Target, a lipocalin-like domain-containing protein from Chryseolinea: MKRILILLLCLACRSLASGQTFNREQIIGTWTCREVAFTEPIEQTPEEMTTVEKTKRGLIGSQFIFQPNGLFLVRLPASAPTEFKELESMNNKMWHIKAKERMVFVGSLDDDLMIINVRSTNGYYYFHIQDSPLALRMERNR

Starting binder, a 114-residue nanobody (VHH): QVQLVESGGGLVQAEGSLRLSCLVSGDVFSLYSMGWYRQAPGKQREFVARISAFGFTKYADSVRGRFTISKDNSKKTLYLQMGSLQPEDTAVYYCRLRRRRDYWGQGTQVTVSS

A model of the two together, with the target as the first chain:
């Protein structure tokens, strides 16, 4: 009775701690964007709807690649609007994390080109692009 | 290095229009989240408008419907089209870029006479 109770308390403590870790190994790999979602309501004007459509065409099917050597690559779908090709200028830039903030930084020592807050819910991963309403649903490829 | 240079300020009568420009030096202009802030005499600097890296916009309530933020990636230029200007819009307008740290332009004066 007493030994079983102690074991159950220890298991409960371990399960609570495991959900808090954010580390480099969780980011390394290829991430494919499957969906573009929004963290706030988007205006229904023709201009904003055009921005939504272009963003979906540019990002759905894109791959964000975080290499173990610390280099970043992005691959865009063929459907990507011309203005999204500029994302490829991030190719071969460095990436790093801030574990406590759950953030990924892509850029150089002196200049961050893209900042991502990595969140997970219900088994899905979302890349929240800082200073935008974008939450990209991402799937990690092995 | 990122540098921001504002232009397009000036004196205008109430109900008039101005377009502010902010020329940006730096790589990958389309990835920058940028905005406009303003500071009237004796007041704190306040938010006016921002545009995200992918073109999504947000406005202060006081300017919604009168001002339009936009950017031209080919010219590396951020714009603020200001319409229906009122004397309360009189301020120094600053271009801001958010990165690892904030980058600010020197500001451009807008003066709206009644």
């Amino acid at each position: 009775m007493k030994r079983i109770l102690i074991l159950l308390l220890c298991l409960a403590c371990r399960s609570l701690a495991s959900g808090q870790t954010f580390n480099r190994e969780q980011i390394i790999g290829t991430w494919t964007c499957r969906e573009v979602a929004f963290t706030e309501p988007i205006e229904q004007t023709p201009e904003e709807m055009t921005t939504v459509e272009k963003t979906k065409r540019g990002l759905i099917g894109s791959q964000f690649i975080f290499q173990p050597n610390g280099l970043f690559l992005v691959r865009l779908p063929a459907s990507a609007p011309t203005e999204f090709k500029e994302l490829e200028s991030m190719n071969n830039k460095m990436w790093h994390i801030k574990a406590k903030e759950r953030m990924v930084f892509v850029g150089s020592l002196d200049d961050d080109l893209m900042i991502i807050n990595v969140r997970s819910t219900n088994g899905y991963y979302y890349f929240h692009i800082q200073d935008s309403p974008l939450a990209l649903r991402m799937e990690r490829n092995r | 290095q990122v540098q921001l240079v504002e232009s397009g300020g000036g004196l205008v009568q109430a109900e008039g229009s101005l377009r502010l420009s902010c020329l940006v030096s730096g790589d990958v202009f389309s990835l920058y989240s940028m905005g406009w802030y303003r500071q009237a005499p004796g007041k704190q600097r306040e938010f006016v408008a921002r545009i995200s890296a992918f073109g999504f916009t947000k406005y202060a309530d006081s300017v919604r419907g009168r001002f339009t933020i936009s950017k031209d990636n080919s010219k590396k230029t951020l714009y603020l089209q200001m319409g229906s200007l009122q004397p309360e819009d009189t301020a120094v307008y600053y271009c801001r870029l958010r990165r690892r740290r904030d980058y600010w332009g020197q500001g451009t004066q807008v003066t709206v006479s009644s």

The site on the target combines a hydrophobic surface, including Phe38, Ile42, Val52, Phe84, Leu87 and Leu134, with acidic loops bearing Glu40, Asp111, Asp112 and Asp131. Numbering is sequential along each chain and follows no antibody scheme. Every structure and outcome described here is a computed view of the interface, not a laboratory measurement. Each variant is compared with the template, the best design up to that point.

Arg98Gln changes a CDR3 arginine that lies against target Asp131 and forms a salt bridge with it. The predicted consequence is preserved binding. Gln98 only grazes Asp131, which suggests that the ion pair contributes little overall. The starting design remains the template.

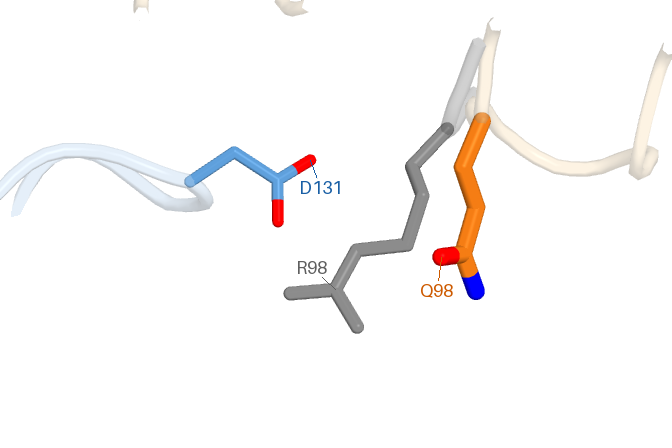
Arg98Gln beside target Asp131, with the old side chain in gray, the new one in orange and the target residue in blue. Throughout, dashed lines are the polar contacts of just the one model drawn; the text counts only contacts that most of the models share.

Ser30Asn+Leu31Asn+Gly55Leu alters two binder loops. In CDR1, Ser30 hydrogen-bonds to target Glu86 and Leu31 rests on Leu87 and Met90; in CDR2, Gly55 brushes target Glu48 and Thr51. The variant is expected to bind less tightly than the template and is discarded. Both asparagines make only glancing contacts, while Leu55 meets target Glu83. Losing the hydrogen bonds and placing an amide against a hydrophobic helix face are plausible costs, but the three effects cannot be separated.

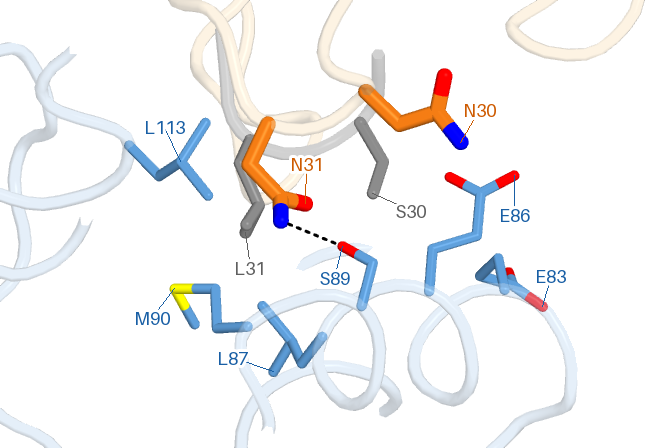
Ser30Asn and Leu31Asn with target Glu83, Glu86, Leu87, Ser89, Met90 and Leu113.

Phe56Glu replaces a CDR2 ring surrounded by target Phe38, Ile42, Thr51, Val52, Thr55, Pro133 and Leu134. The mutation is predicted to be highly detrimental to binding and is not kept. The binder can no longer be placed reliably, so no new contacts can be assigned. A carboxylate probably pays heavily for shedding water among these largely nonpolar neighbors.

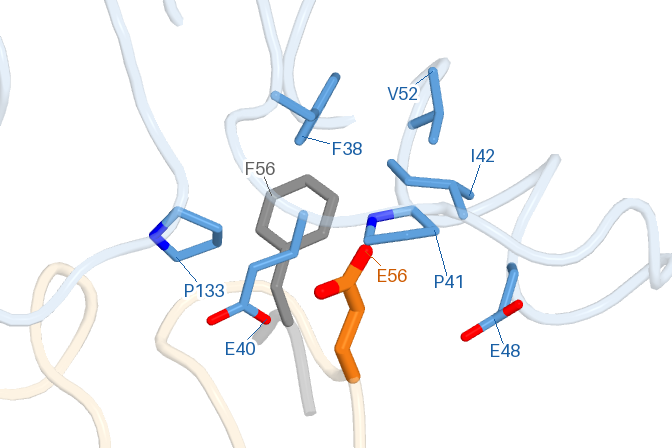
Phe56Glu with target residues including Phe38, Ile42, Val52 and Pro133.

Phe56Val puts a small, branched hydrophobic residue into the same pocket. Modelled binding strength shrinks, and the template keeps Phe56. Val56 still contacts target Phe38, Thr51 and Pro133 but gives up Ile42, Val52, Thr55 and Leu134. Elsewhere, binder Asn73 gains a hydrogen bond to target Glu86, and binder Arg100 loses its packing against Asp112. The pocket seems to need bulk as well as nonpolar character.

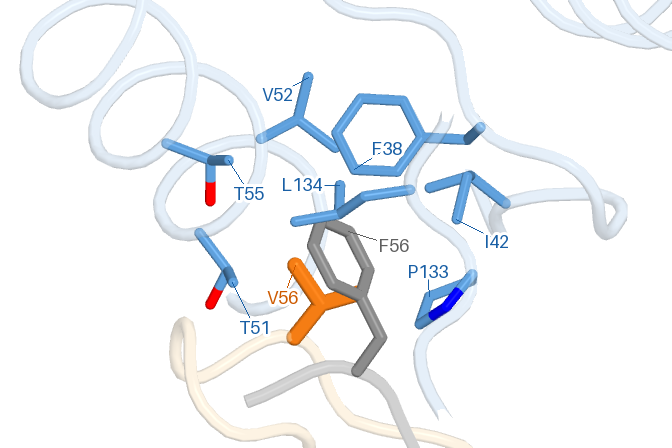
Phe56Val with target Phe38, Ile42, Thr51, Val52, Thr55, Pro133 and Leu134.

Arg98Thr again replaces the binder's salt-bridge partner for target Asp131. With this mutation, recognition of the target is predicted to continue essentially unaltered, and the template stands. Thr98 scarcely reaches Asp131. Binder Arg50 also loses its salt bridge to target Glu40, and Arg100 its packing on target Asp112, while the binder's Val28 backbone gains a hydrogen bond to Glu86. Salt bridges often yield little because water solvates the separated charges well, which may apply here.

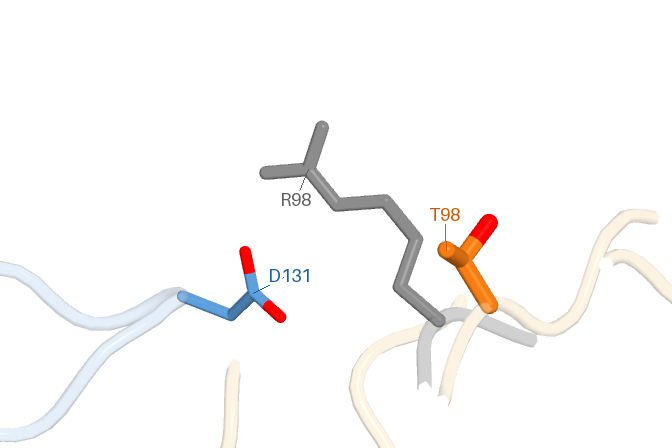
Arg98Thr beside target Asp131.

Phe56Arg substitutes a long, cationic side chain for the ring held among target Phe38, Ile42, Val52 and their neighbors. Carrying it, the nanobody is predicted to be a far weaker binder than the template, which is retained. No dependable binding geometry emerges. With both charges strongly disfavored, the likely problem is burying a charge of either sign in place of the ring.

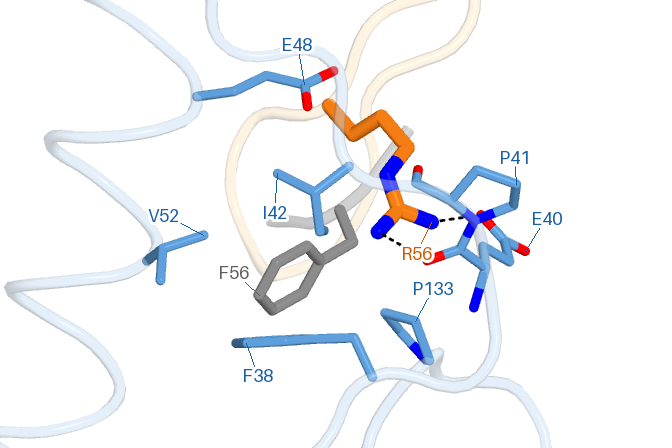
Phe56Arg with target residues including Phe38, Glu40, Ile42, Glu48 and Val52.

Val28Tyr changes a CDR1 residue in marginal contact with target Glu86 and Ser89. The computed consequence is strengthened binding, and this variant becomes the template. Tyr28 lies against target Ser89, Lys93 and Leu113 and hydrogen-bonds to Lys93. The larger side chain apparently reaches surface that valine leaves uncovered. The gain comes even though binder Leu31 loses its packing on Met90 and binder Arg98 its salt bridge to Asp131.

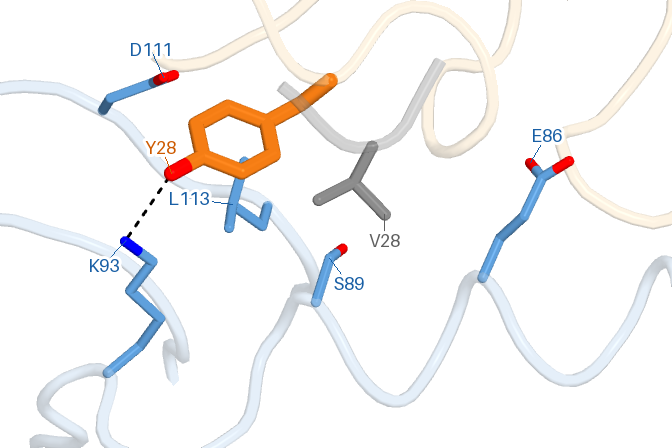
Val28Tyr with target Glu86, Ser89, Lys93, Asp111 and Leu113.

Arg98Asn replaces an arginine that, in this template, only skims target Asp131. The variant is expected to bind about as well as the template and is not adopted. Asn98 makes similarly faint contact. Together with glutamine and threonine, it indicates that this position needs neither length nor positive charge.

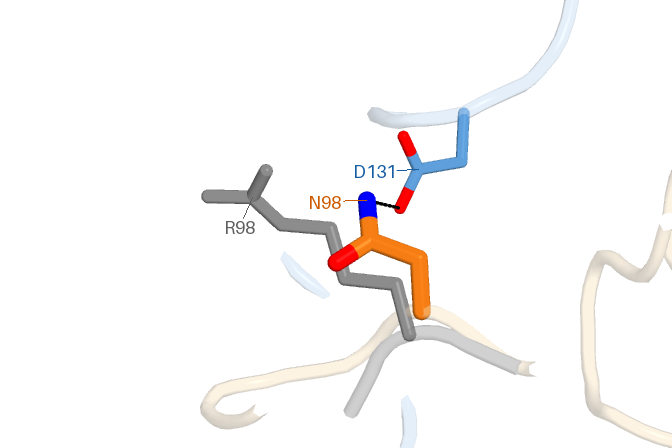
Arg98Asn beside target Asp131.

Tyr28His exchanges the ring that contacts target Ser89, Lys93 and Leu113 for a smaller one. The mutation is predicted to be neutral for binding, so Tyr28 stays. His28 retains only Leu113, but binder Leu31 and Arg98 recover their interactions with Met90 and Asp131, and binder Arg99 hydrogen-bonds to the backbone of target Asp112. These gains may offset the loss, and the bond to Lys93 appears dispensable.

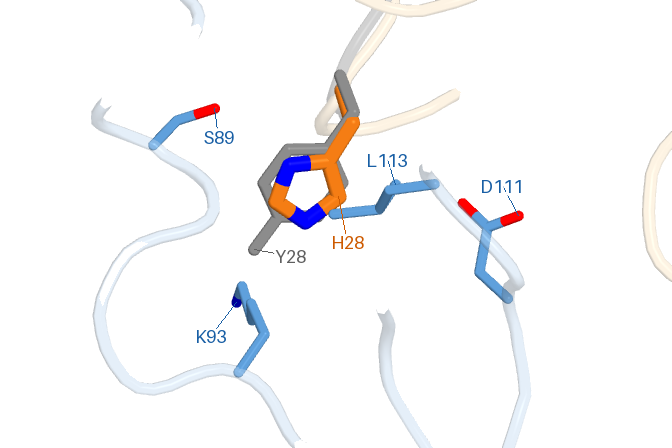
Tyr28His with target Ser89, Lys93, Asp111 and Leu113.

Tyr32Asn replaces a CDR1 tyrosine that hydrogen-bonds to target Asp111 and leans on Leu113. Modelled binding strength persists, and the template is unchanged. Asn32 has no consistent partner on the target, while binder Phe54 gains contact with Leu59 and binder Arg98 pairs again with Asp131. Either the Tyr32 contacts are worth little or these adjustments compensate for them.

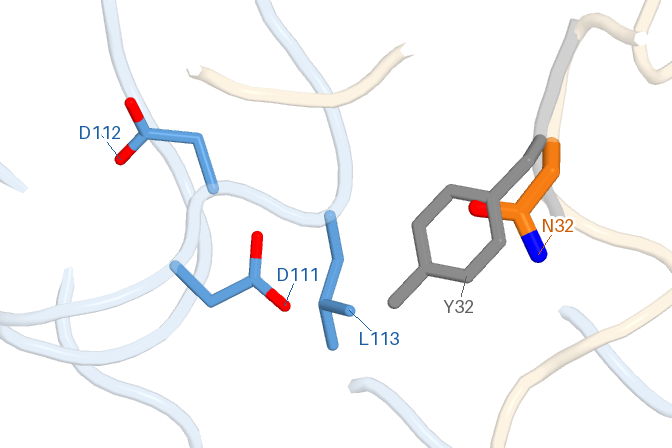
Tyr32Asn with target Asp111, Asp112 and Leu113.

Gly55Arg adds a charged side chain where the binder lightly touches target Glu48 and Thr51. Recognition is predicted to continue much as before, and the mutation is not carried forward. Arg55 remains at the fringe of the same residues and forms no salt bridge with Glu48, although binder Leu31 and Arg99 gain contacts with Met90 and Asp112, respectively. There seems to be room for arginine here, but little for it to engage.

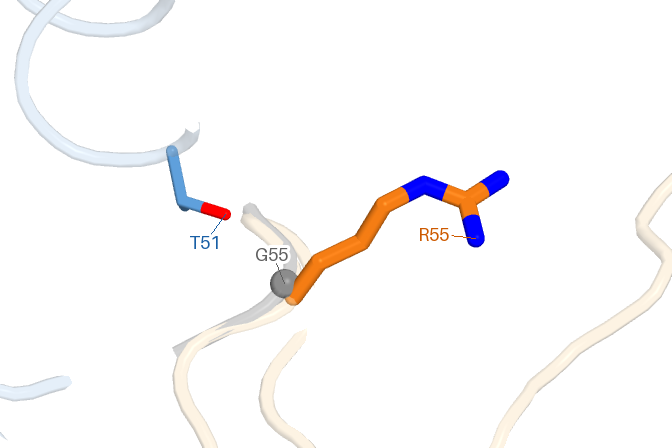
Gly55Arg beside target Thr51.

Tyr28Ile puts an aliphatic residue in place of the ring spanning target Ser89, Lys93 and Leu113. Carrying it, the nanobody is predicted to bind no differently from the template, which keeps tyrosine. Ile28 merely brushes target Glu86, but its binder neighbor Phe29 now settles against Glu86, Leu87 and Met90. This rearrangement may replace one set of aromatic contacts with another.

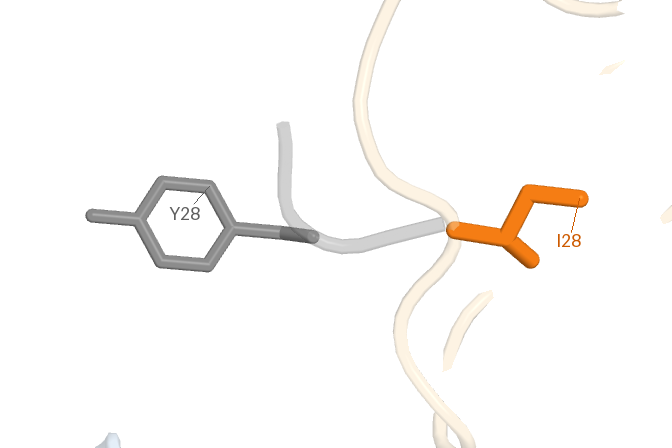
Tyr28Ile, with the old binder laid onto the new pose and no target residue close enough to be drawn.

Tyr28Gly removes altogether the side chain that meets target Ser89, Lys93 and Leu113. The predicted consequence is weakened binding, and the variant is set aside. Gly28 keeps only a trace of contact with Leu113, and new contacts from binder Arg99 to Asp112 and Leu113 evidently fall short of compensating. Glycine offers neither the packing of histidine nor the Phe29 contacts seen with isoleucine, and it may also make the loop more flexible.

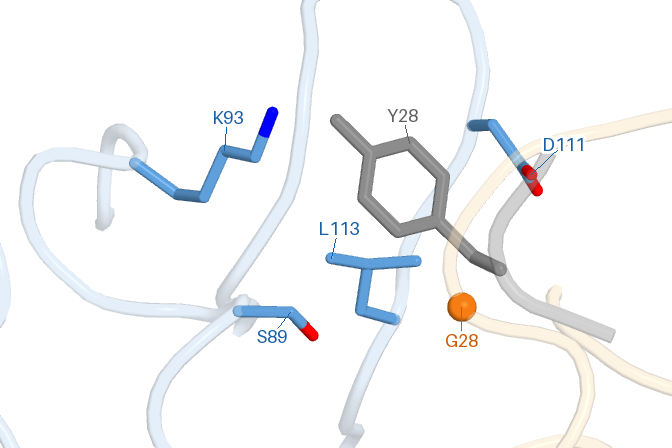
Tyr28Gly with target Ser89, Lys93, Asp111 and Leu113.

Arg50Tyr replaces a CDR2 arginine that forms a salt bridge with target Glu40. The variant is expected to bind more tightly than the template and takes its place. Tyr50 rests against target Asp131 and hydrogen-bonds to its backbone. Binder Phe54 adds contact with Ser132, while binder Arg99 and Arg100 gain hydrogen bonds to the target backbone at Asp112 and Ser108, respectively. A rigid ring with a hydroxyl may seat the binder on the Asp131 loop better than a flexible ion pair can.

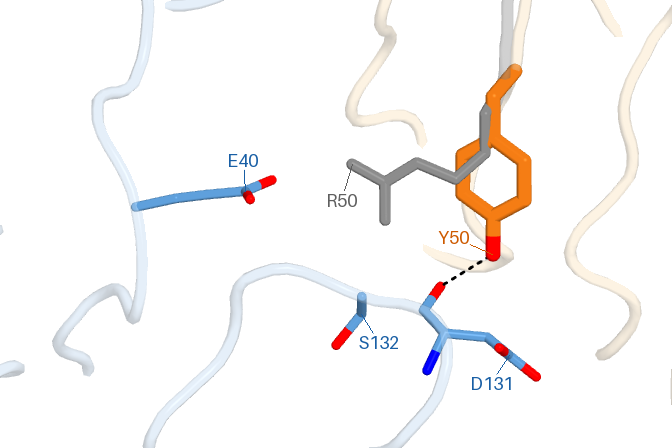
Arg50Tyr with target Glu40, Asp131 and Ser132.

Tyr28Val+Tyr50Arg+Lys58Ile restores two starting residues and changes a CDR2 lysine. In the template, Tyr28 contacts target Ser89, Lys93 and Leu113, Tyr50 engages Asp131, and Lys58 forms a salt bridge with Glu40. Computed binding strength shrinks sharply, and the template is retained. Val28 contacts target Glu86 and Leu113, Arg50 finds no lasting partner, and Ile58 hardly reaches Glu40; binder Ser30, Leu31 and Ser33 also lose interactions. Undoing two favorable mutations probably explains much of the decline, leaving the effect of Lys58Ile unresolved.

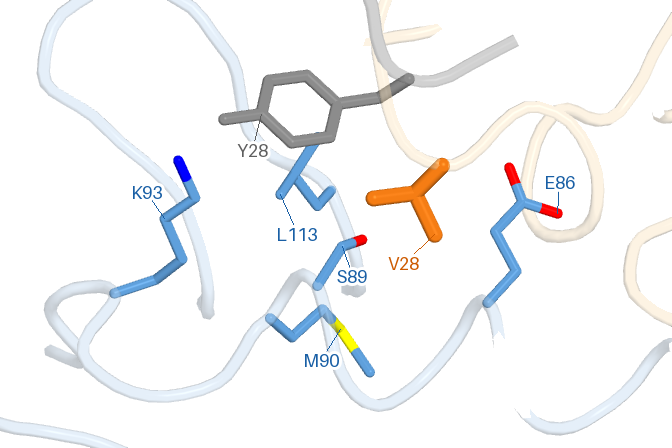
Tyr28Val with target Glu86, Ser89, Met90, Lys93 and Leu113.

Ser52Asp+Ala53Met+Thr57Ser lies wholly within CDR2. Ser52 sits against target Ser132, Ala53 has no regular target contact, and the Thr57 backbone hydrogen-bonds to target Glu48. With these mutations, recognition is predicted to improve, and the variant becomes the template. Asp52 adds a hydrogen bond to Ser132, Ser57 bonds to Glu48 through both side chain and backbone, and Met53 grazes target Leu87 and Ile129. Binder Phe54, Phe56 and Tyr59 gain packing on Leu59, Glu48 and Glu43, respectively, while binder Ser33 and Arg100 lose hydrogen bonds to the target backbone. The new polar contacts may steady the loop around its phenylalanines, but no single mutation can be credited.

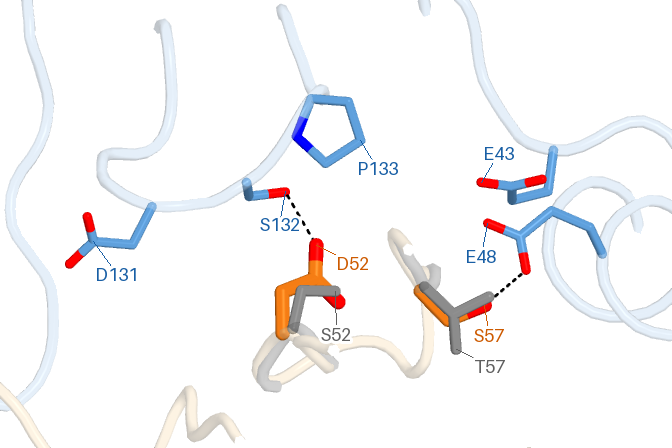
Ser52Asp and Thr57Ser with target Glu43, Glu48, Asp131, Ser132 and Pro133.

The best design overall is Val28Tyr+Arg50Tyr+Ser52Asp+Ala53Met+Thr57Ser. It is predicted to bind far better than the starting nanobody, and its interface is modelled with confidence.

Final sequence: QVQLVESGGGLVQAEGSLRLSCLVSGDYFSLYSMGWYRQAPGKQREFVAYIDMFGFSKYADSVRGRFTISKDNSKKTLYLQMGSLQPEDTAVYYCRLRRRRDYWGQGTQVTVSS

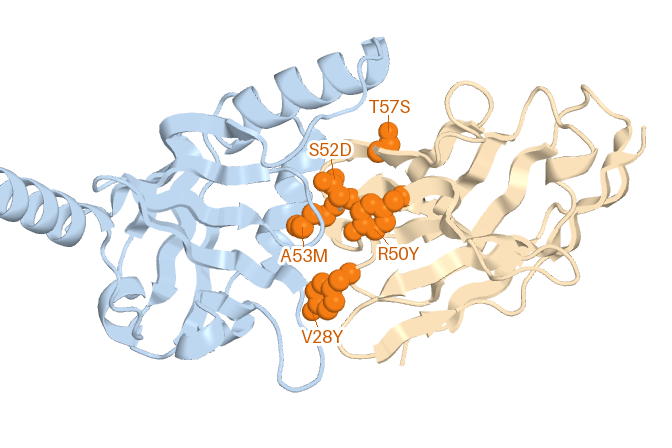
The whole final complex, with the target in pale blue, the binder in pale orange and side chains that differ from the start as orange spheres.

Against this target, the predictions favor a binder that covers the hydrophobic surface with aromatic CDR2 residues. The clearest preference is for a large, nonpolar side chain at binder position 56, where phenylalanine fills the pocket around target Phe38, Ile42, Val52 and Pro133. Binder Phe54 covers the adjoining surface at Leu59, Phe84 and Leu87, although its importance is inferred from contacts alone. Tyrosine is favored over arginine at binder position 50, facing target Asp131, and binder Asp52, Met53 and Ser57 are favored as a set. At binder position 28, tyrosine outperforms valine and glycine, with histidine and isoleucine serving about as well as tyrosine.

Around this core, binder Ser30 and Leu31 engage the target helix bearing Glu86 and Leu87. Binder Lys58, Arg64, Arg99 and Arg100 pair with target Glu40, Glu43, Asp111 and Asp112, respectively. None of these binder residues is tested alone, and a salt bridge need not be valuable, as the tolerance of position 98 suggests. Binder positions 32 and 55 also accept the single mutations tried. The predictions disfavor a charged or small residue at position 56, glycine at position 28, and the combinations Ser30Asn+Leu31Asn+Gly55Leu and Tyr28Val+Tyr50Arg+Lys58Ile.